Client: My target is the bacterial Clp protease adapter ClpS: MSAQPWWRQYIGDVGEASRQSGDQVLERQEKKTKEPDQHQVVLLNDDYTTMEFVMDVLEHVFHKSPAEAYRIMLLVHTQGRGVCGVYTWEVAETKAAAVVAMAQQAGYPLRAVVEDV

My starting nanobody is: QWQLVESGGGLVQAGGSLRLSCTASGFTVSEYQQGWYRQTAGNEREWVAFIFPSGSTRYADSVKGRFTISRDNAKNTVYLQMNSLKPEDTAVYYCATIERVGGEINIYWGQGTPVTVSS

Here is the predicted structure of the unmutated complex.
Amino acid sequence: MSAQPWWRQYIGDVGEASRQSGDQVLERQEKKTKEPDQHQVVLLNDDYTTMEFVMDVLEHVFHKSPAEAYRIMLLVHTQGRGVCGVYTWEVAETKAAAVVAMAQQAGYPLRAVVEDV
Amino acid sequence: QWQLVESGGGLVQAGGSLRLSCTASGFTVSEYQQGWYRQTAGNEREWVAFIFPSGSTRYADSVKGRFTISRDNAKNTVYLQMNSLKPEDTAVYYCATIERVGGEINIYWGQGTPVTVSS
């Protein structure tokens, strides 16, 4: 068996529990209009980040199935960008920051941006 | 000039095993991402597995634990070992080489090898 995957130390605080807690709090307190849930995280293409690394990010930061990760990875490389998911602002920023940190540690220039939907 | 030739398909009973081969010419398989796909009549081609230049692998959930992609660099050949076969694995299987040049992707396909799994 090969060594532990390198990405495990980066993804603990961006998991499902974080997103679910945010959504449950907003649902139980009367929602304020406009702001809560309409931010997407987008990966941007570059000439150096490998297809393998992009799939790792999609599977482990954004919890995509292998098939969905493949499709989004293809969009990043063929269309210049691929949407990874839609979240509250805090979760979207946390996931984008995790991607950038993982990429920097691996030596890749991969960018993740947060956009209003 | 780049060619991929699949072999090893055939008729097999459910629960059985089959090994597909894909021999490449014109390039070195370890330098590029290699994959297996499959297609049934009237449907889109479905991704099955990848092997990356690093040697790392990925599998579709429907085959994980049953199929293994591998390569033999001395023979310039990629394999798909298919175990515990089910009737729903019946398809034409294609190997593919994925080349990335700058930001663009080129996919080179073999001609396909049919696999039939009988119940």

How does it sit?

Consultant: The structures and binding changes here are all computed, not measured in a lab. Numbering runs sequentially along each chain, not by an antibody scheme.

The binder's Gln33, Ile98 and Ile105 gather around target Met51, while its Tyr37, Trp47 and Phe50 lie against target Tyr70. In CDR2, Phe52, Ser54 and Ser56 meet target Glu52, and Arg58 forms salt bridges with target Asp56 and Glu59. Arg100 in CDR3 reaches target His77 and a nearby loop.

Client: With binder Glu104 to Thr, does the nanobody become less sticky?

Consultant: Yes, far less sticky in the prediction, with no reliable bound arrangement. Glu104 in CDR3 has no steady target contact, so contacts don't explain the loss.

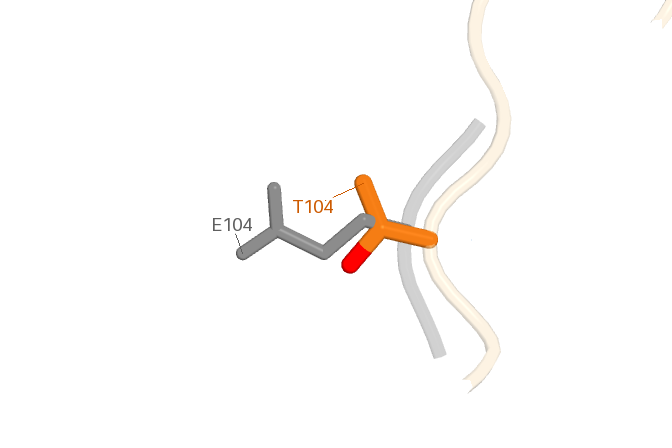
Glu104 to Thr, overlaid on the earlier pose, with the old side chain gray, the new one orange and no target residue (blue in other close-ups) near enough to draw. Only one of the repeated predictions is pictured each time, with dashes for its possible hydrogen bonds; a bond that most other predictions lack is treated as absent in the text.

Client: Is binding better after Gly102 to Asn with Ile105 to Thr, or not?

Consultant: Not. It's predicted to be far worse, and the candidate can't be placed confidently. Gly102 only grazes target Asp47, whereas Ile105 rests on target Met51 and His77. A smaller, polar threonine may weaken that packing, but neither substitution is tested alone.

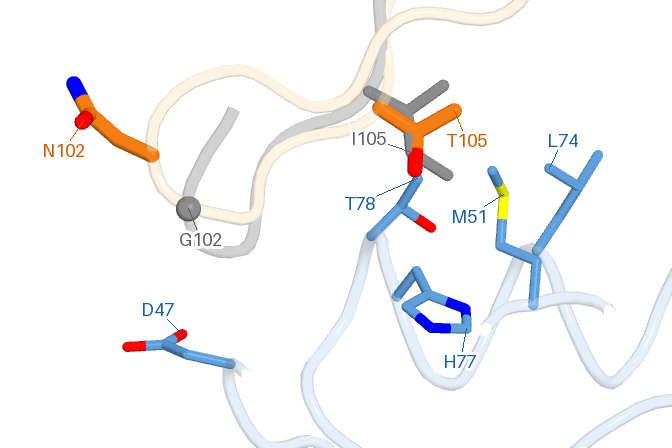
Gly102 to Asn and Ile105 to Thr, overlaid on the earlier pose, near target Asp47, Met51 and His77.

Client: Does Arg100 to Thr make the binder stick better?

Consultant: No, it makes predicted binding far worse, leaving no convincing pose. Arg100 hydrogen-bonds to target Asn45 and His77 and to the backbone of Asp46 and Thr49. Threonine is probably too short to reach them.

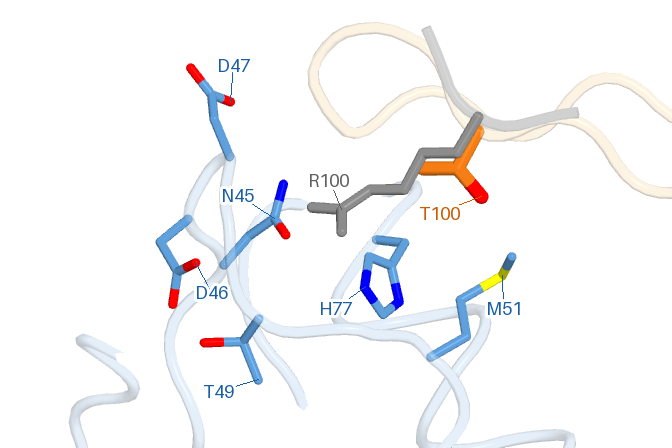
Arg100 to Thr, overlaid on the earlier pose, near target Asn45, Asp46, Thr49 and His77.

Client: Does Phe50 to Trp leave the binder less sticky?

Consultant: Yes, it's modelled as much less sticky, with its placement uncertain. Phe50 fits against target Met55 and Tyr70, where the larger indole may lack room.

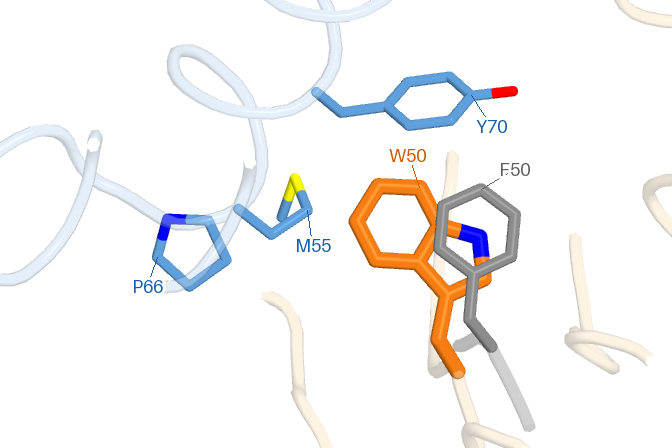
Phe50 to Trp, with target Met55, Pro66 and Tyr70.

Client: Is binding better after Arg100 to Gln?

Consultant: Better, yes, by a large predicted margin. Glutamine gives up the bonds to target Asn45 and Asp46, keeps those to His77 and the Thr49 backbone, and adds one to the Met51 backbone. Its amide both donates and accepts hydrogen bonds, which may suit this backbone better than arginine's donors alone. This candidate becomes the current lead.

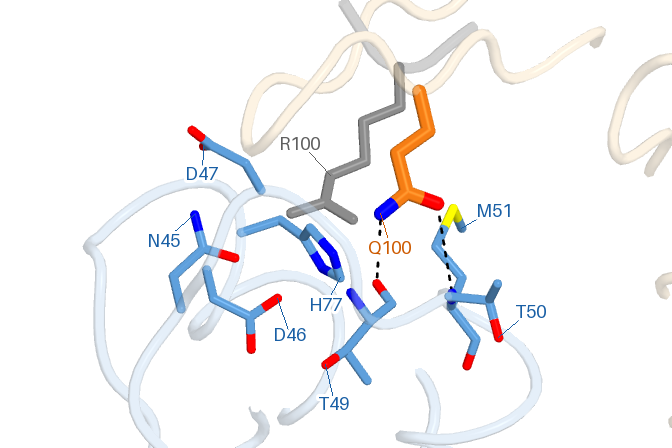
Arg100 to Gln, with target Asn45, Asp46, Thr49, Met51 and His77.

Client: On that lead, does Gln33 to Gly with Tyr59 to Ile make the binder stick better?

Consultant: Yes, it improves predicted binding, and both carry forward. Glycine drops position 33's contact with target Met51, while position 59 only brushes target Pro66 either way. Target Met55 now meets binder Phe52 instead of Phe50, and binder Ile105 comes off Met51. Removing glutamine may relieve crowding, but the credit can't be assigned to either substitution.

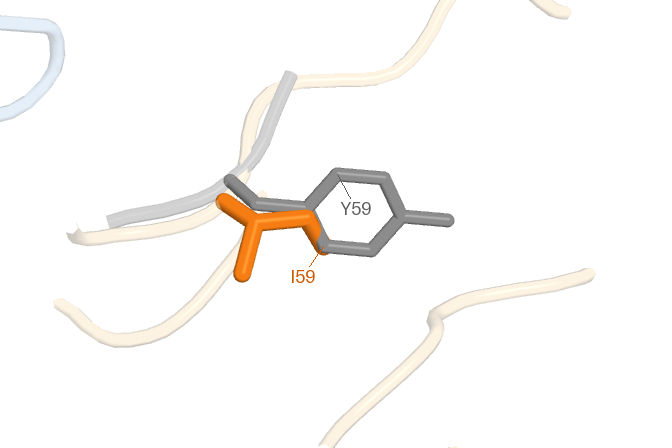
Tyr59 to Ile, with no target residue near enough to draw.

Client: With Phe52 to Gln, does the binder become less sticky?

Consultant: Yes, the predicted loss is large, and no dependable pose emerges. In the current lead, Phe52 covers target Met51, Glu52 and Met55. A flexible, polar amide probably can't replace a flat, hydrophobic ring there.

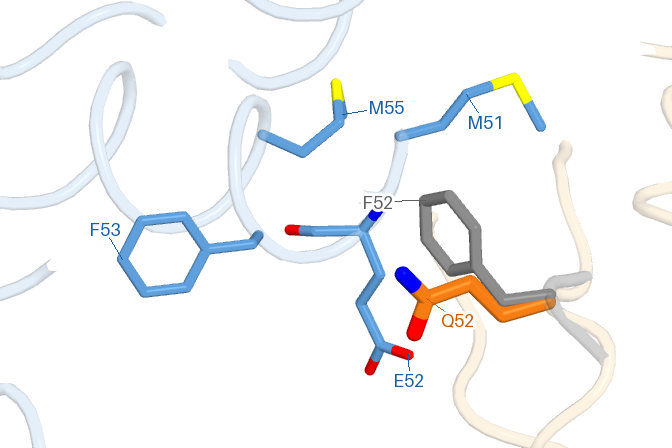
Phe52 to Gln, overlaid on the earlier pose, near target Met51, Glu52 and Met55.

Client: Is binding better after Ile98 to Trp, or not?

Consultant: Not. It's computed to be far worse, without a trustworthy pose. Binder Ile98 sits against target Met51, and tryptophan is likely too bulky for that space.

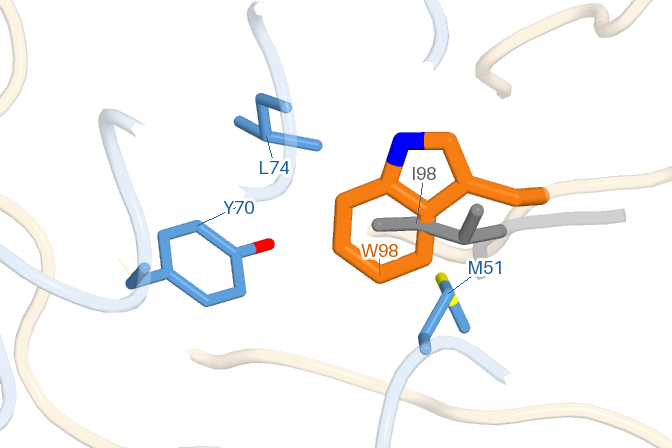
Ile98 to Trp, overlaid on the earlier pose, near target Met51, Tyr70 and Leu74.

Client: Does Gly103 to Ala help the binder stick?

Consultant: No, it makes modelled binding far worse. The backbone at 103 hydrogen-bonds to target Asn45 and Asp47 in both versions, so contacts don't account for it. Perhaps the loop needs a conformation that glycine adopts more easily.

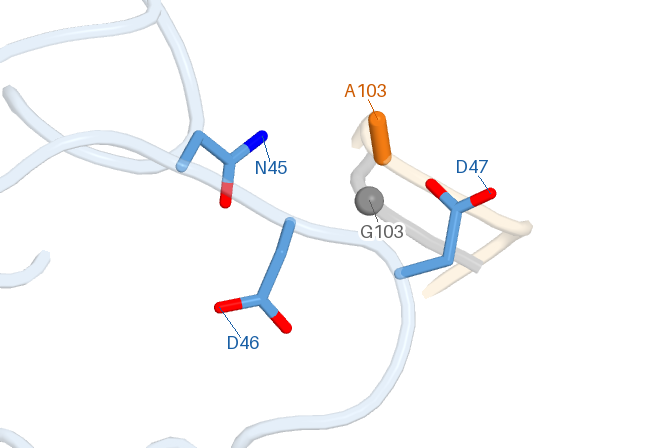
Gly103 to Ala, with target Asn45, Asp46 and Asp47.

Client: Is the binder less sticky with Gln100 to Thr?

Consultant: Yes, far less, by prediction. The hydrogen bonds to target His77 and the Thr49 backbone vanish, leaving a faint touch on Met51. Again, threonine seems to lack the reach.

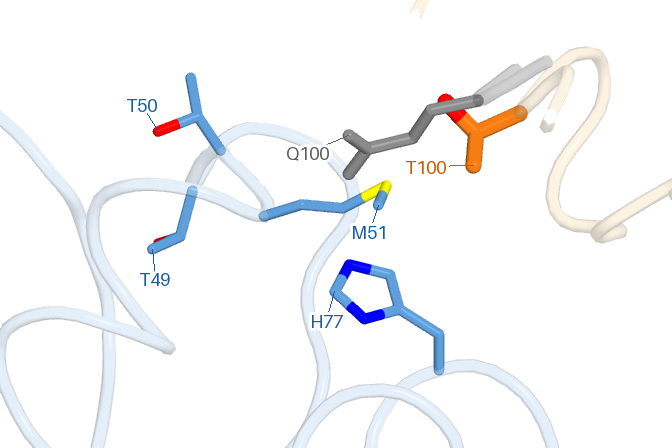
Gln100 to Thr, with target Thr49, Met51 and His77.

Client: Is binding better after Gly102 to Arg?

Consultant: Not better; it's predicted to be about unchanged. Arginine leans on target Asp47 without forming a salt bridge, while binder Gly103 loses its bond to that residue. The effects may cancel, and the current lead keeps glycine.

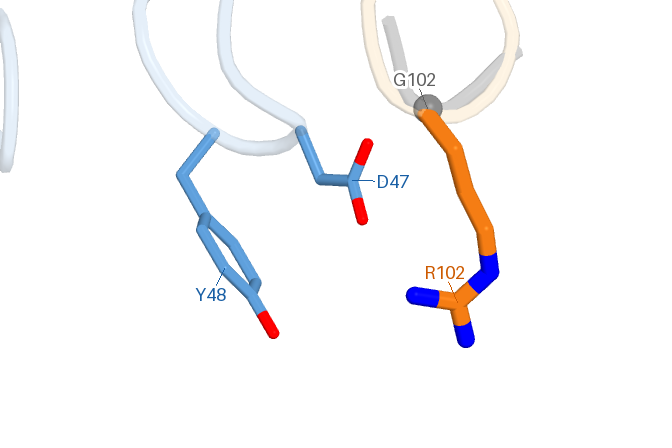
Gly102 to Arg, with target Asp47 and Tyr48.

Client: My panel also has Gln100 to Leu. Does that binder stick better?

Consultant: No, expected binding is far worse. Leucine packs against target Met51 and His77, but its side chain can't hydrogen-bond. Contacts shift elsewhere too: binder Glu104 gains a backbone bond to target His77 and binder Ile105 meets target Leu74, while binder Tyr37 and Ile98 lose their packing and Gly103 loses its bond to target Asn45. Hydrophobic contact apparently can't replace glutamine's polar anchoring.

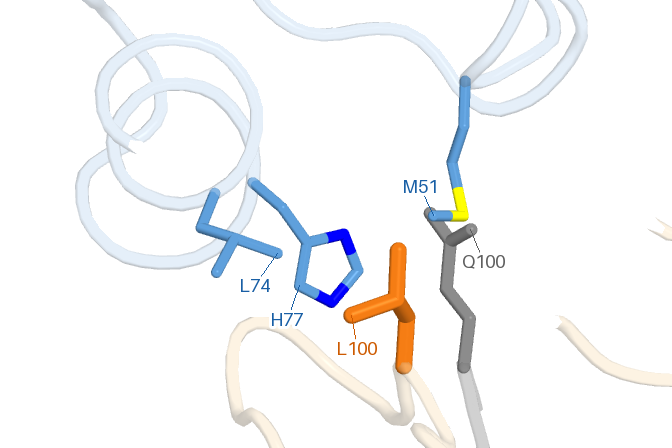
Gln100 to Leu, with the old binder overlaid on the new pose, near target Met51, Leu74 and His77.

Client: With Phe52 to Tyr, does the binder lose stickiness?

Consultant: Yes, a great deal in the prediction, and its pose is uncertain. Tyrosine adds only a hydroxyl, which may be crowded or poorly solvated beside target Met51, Glu52 and Met55.

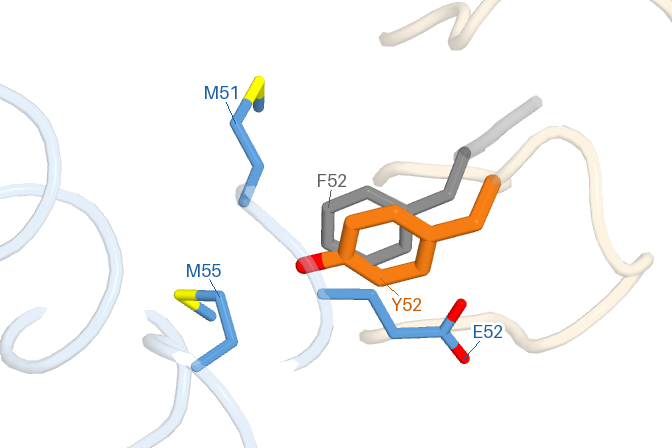
Phe52 to Tyr, with target Met51, Glu52 and Met55.

Client: Is binding better after Gly33 to Thr, or not?

Consultant: Better, yes, as modelled, so Thr33 joins the current lead. It touches target Met51 where glycine has no steady contact, plausibly filling a small gap. Binder Trp47 and Phe50 also pick up target Met55 as Phe52 releases it, and binder Asp61 meets target Pro66.

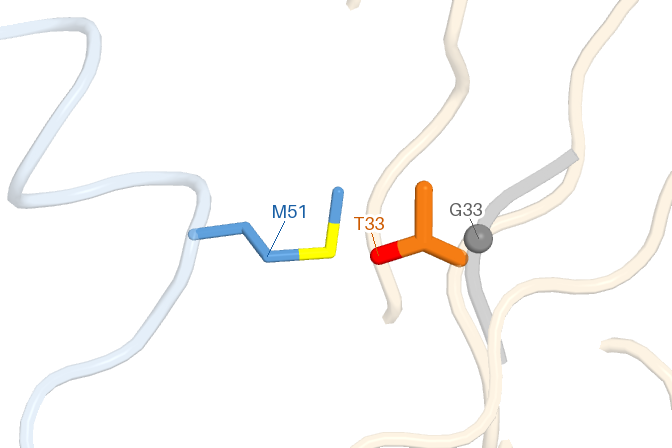
Gly33 to Thr, with target Met51.

Client: Does Ile59 to Tyr with Gln100 to Ser make the binder stick better?

Consultant: No, predicted binding falls sharply. Position 59 still just skims target Pro66, but serine loses glutamine's bonds to target Thr49, Met51 and His77. Binder Arg58 and Ile105 also lose their methionine packing. Serine is the likelier cause, given threonine's results at 100, though this pair doesn't isolate it.

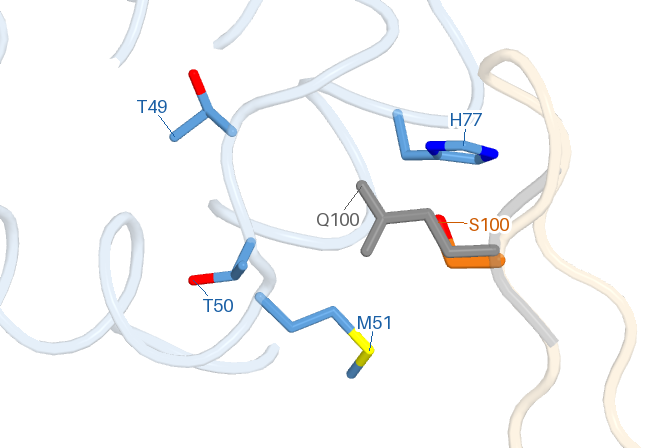
Gln100 to Ser, with target Thr49, Met51 and His77.

Client: With Ile98 to Val and Gly102 to Arg, does the binder become less sticky?

Consultant: No, it's predicted to be about equally sticky, so the current lead stands. Valine, also branched and hydrophobic, keeps the contact with target Met51, and arginine hardly reaches target Asp47. Binder Asp61 gains a bond to the target's Ala67 backbone without evident net benefit.

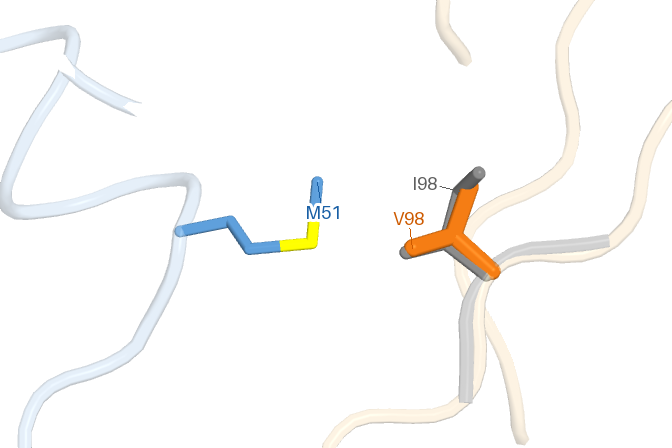
Ile98 to Val, with target Met51.

Client: Is binding better after Thr33 to His?

Consultant: No, it's computed to be far worse. Histidine still meets target Met51, and binder Gly103 gains a backbone bond to target His77, but binder Gln100 loses its own bond there. Binder Trp47 and Asp61 also part from target Met55 and Pro66, respectively. The larger ring may push its neighbours out of position.

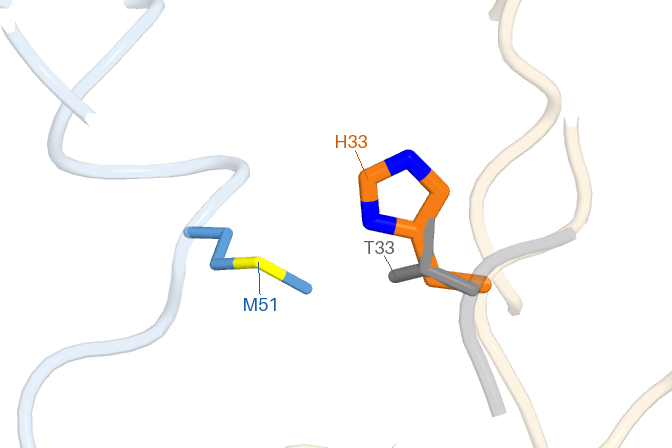
Thr33 to His, with target Met51.

Client: Which design is best overall?

Consultant: The one carrying Gln33 to Thr, Tyr59 to Ile and Arg100 to Gln. It's predicted to bind far better than the start, with a confidently modelled interface: QWQLVESGGGLVQAGGSLRLSCTASGFTVSEYTQGWYRQTAGNEREWVAFIFPSGSTRIADSVKGRFTISRDNAKNTVYLQMNSLKPEDTAVYYCATIEQVGGEINIYWGQGTPVTVSS

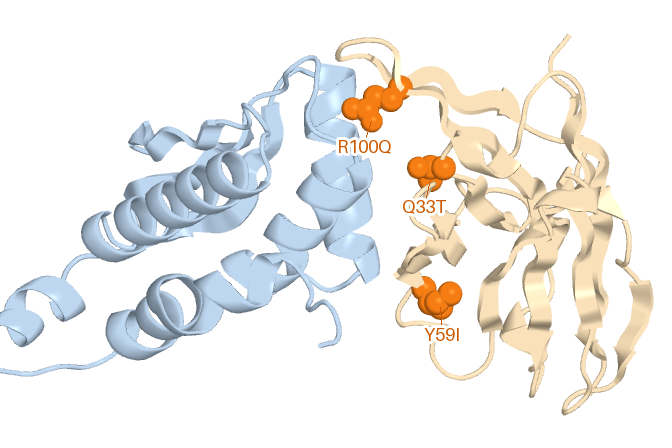
The final complex, with the target pale blue, the binder pale orange and the substituted Thr33, Ile59 and Gln100 as orange spheres.

Client: So what does this target want from a binder?

Consultant: The predictions favor snug packing around target Met51, Met55 and Tyr70. On the binder, that means a compact threonine at 33, isoleucine or valine at 98, phenylalanines at 50 and 52, and probably isoleucine at 105. Beside this patch they favor binder Gln100, whose amide reaches target His77 and the backbone of Thr49 and Met51, and binder Gly103 against target Asn45 and Asp47.

Binder Tyr37 and Trp47 on target Tyr70, Ser54 on target Glu52, and Arg58 on target Asp56 and Glu59 also carry the modelled interface, though no candidate varies them. Position 102 tolerates arginine, and Ile59's own contribution is unclear.

The predictions disfavor extra bulk around the methionines, such as histidine at 33 or tryptophan at 50 or 98, along with more polar replacements at 52 and short or purely hydrophobic side chains at 100. They also favor leaving Gly103 and Glu104 alone, since substitutions in this loop can be costly even where contacts give no warning.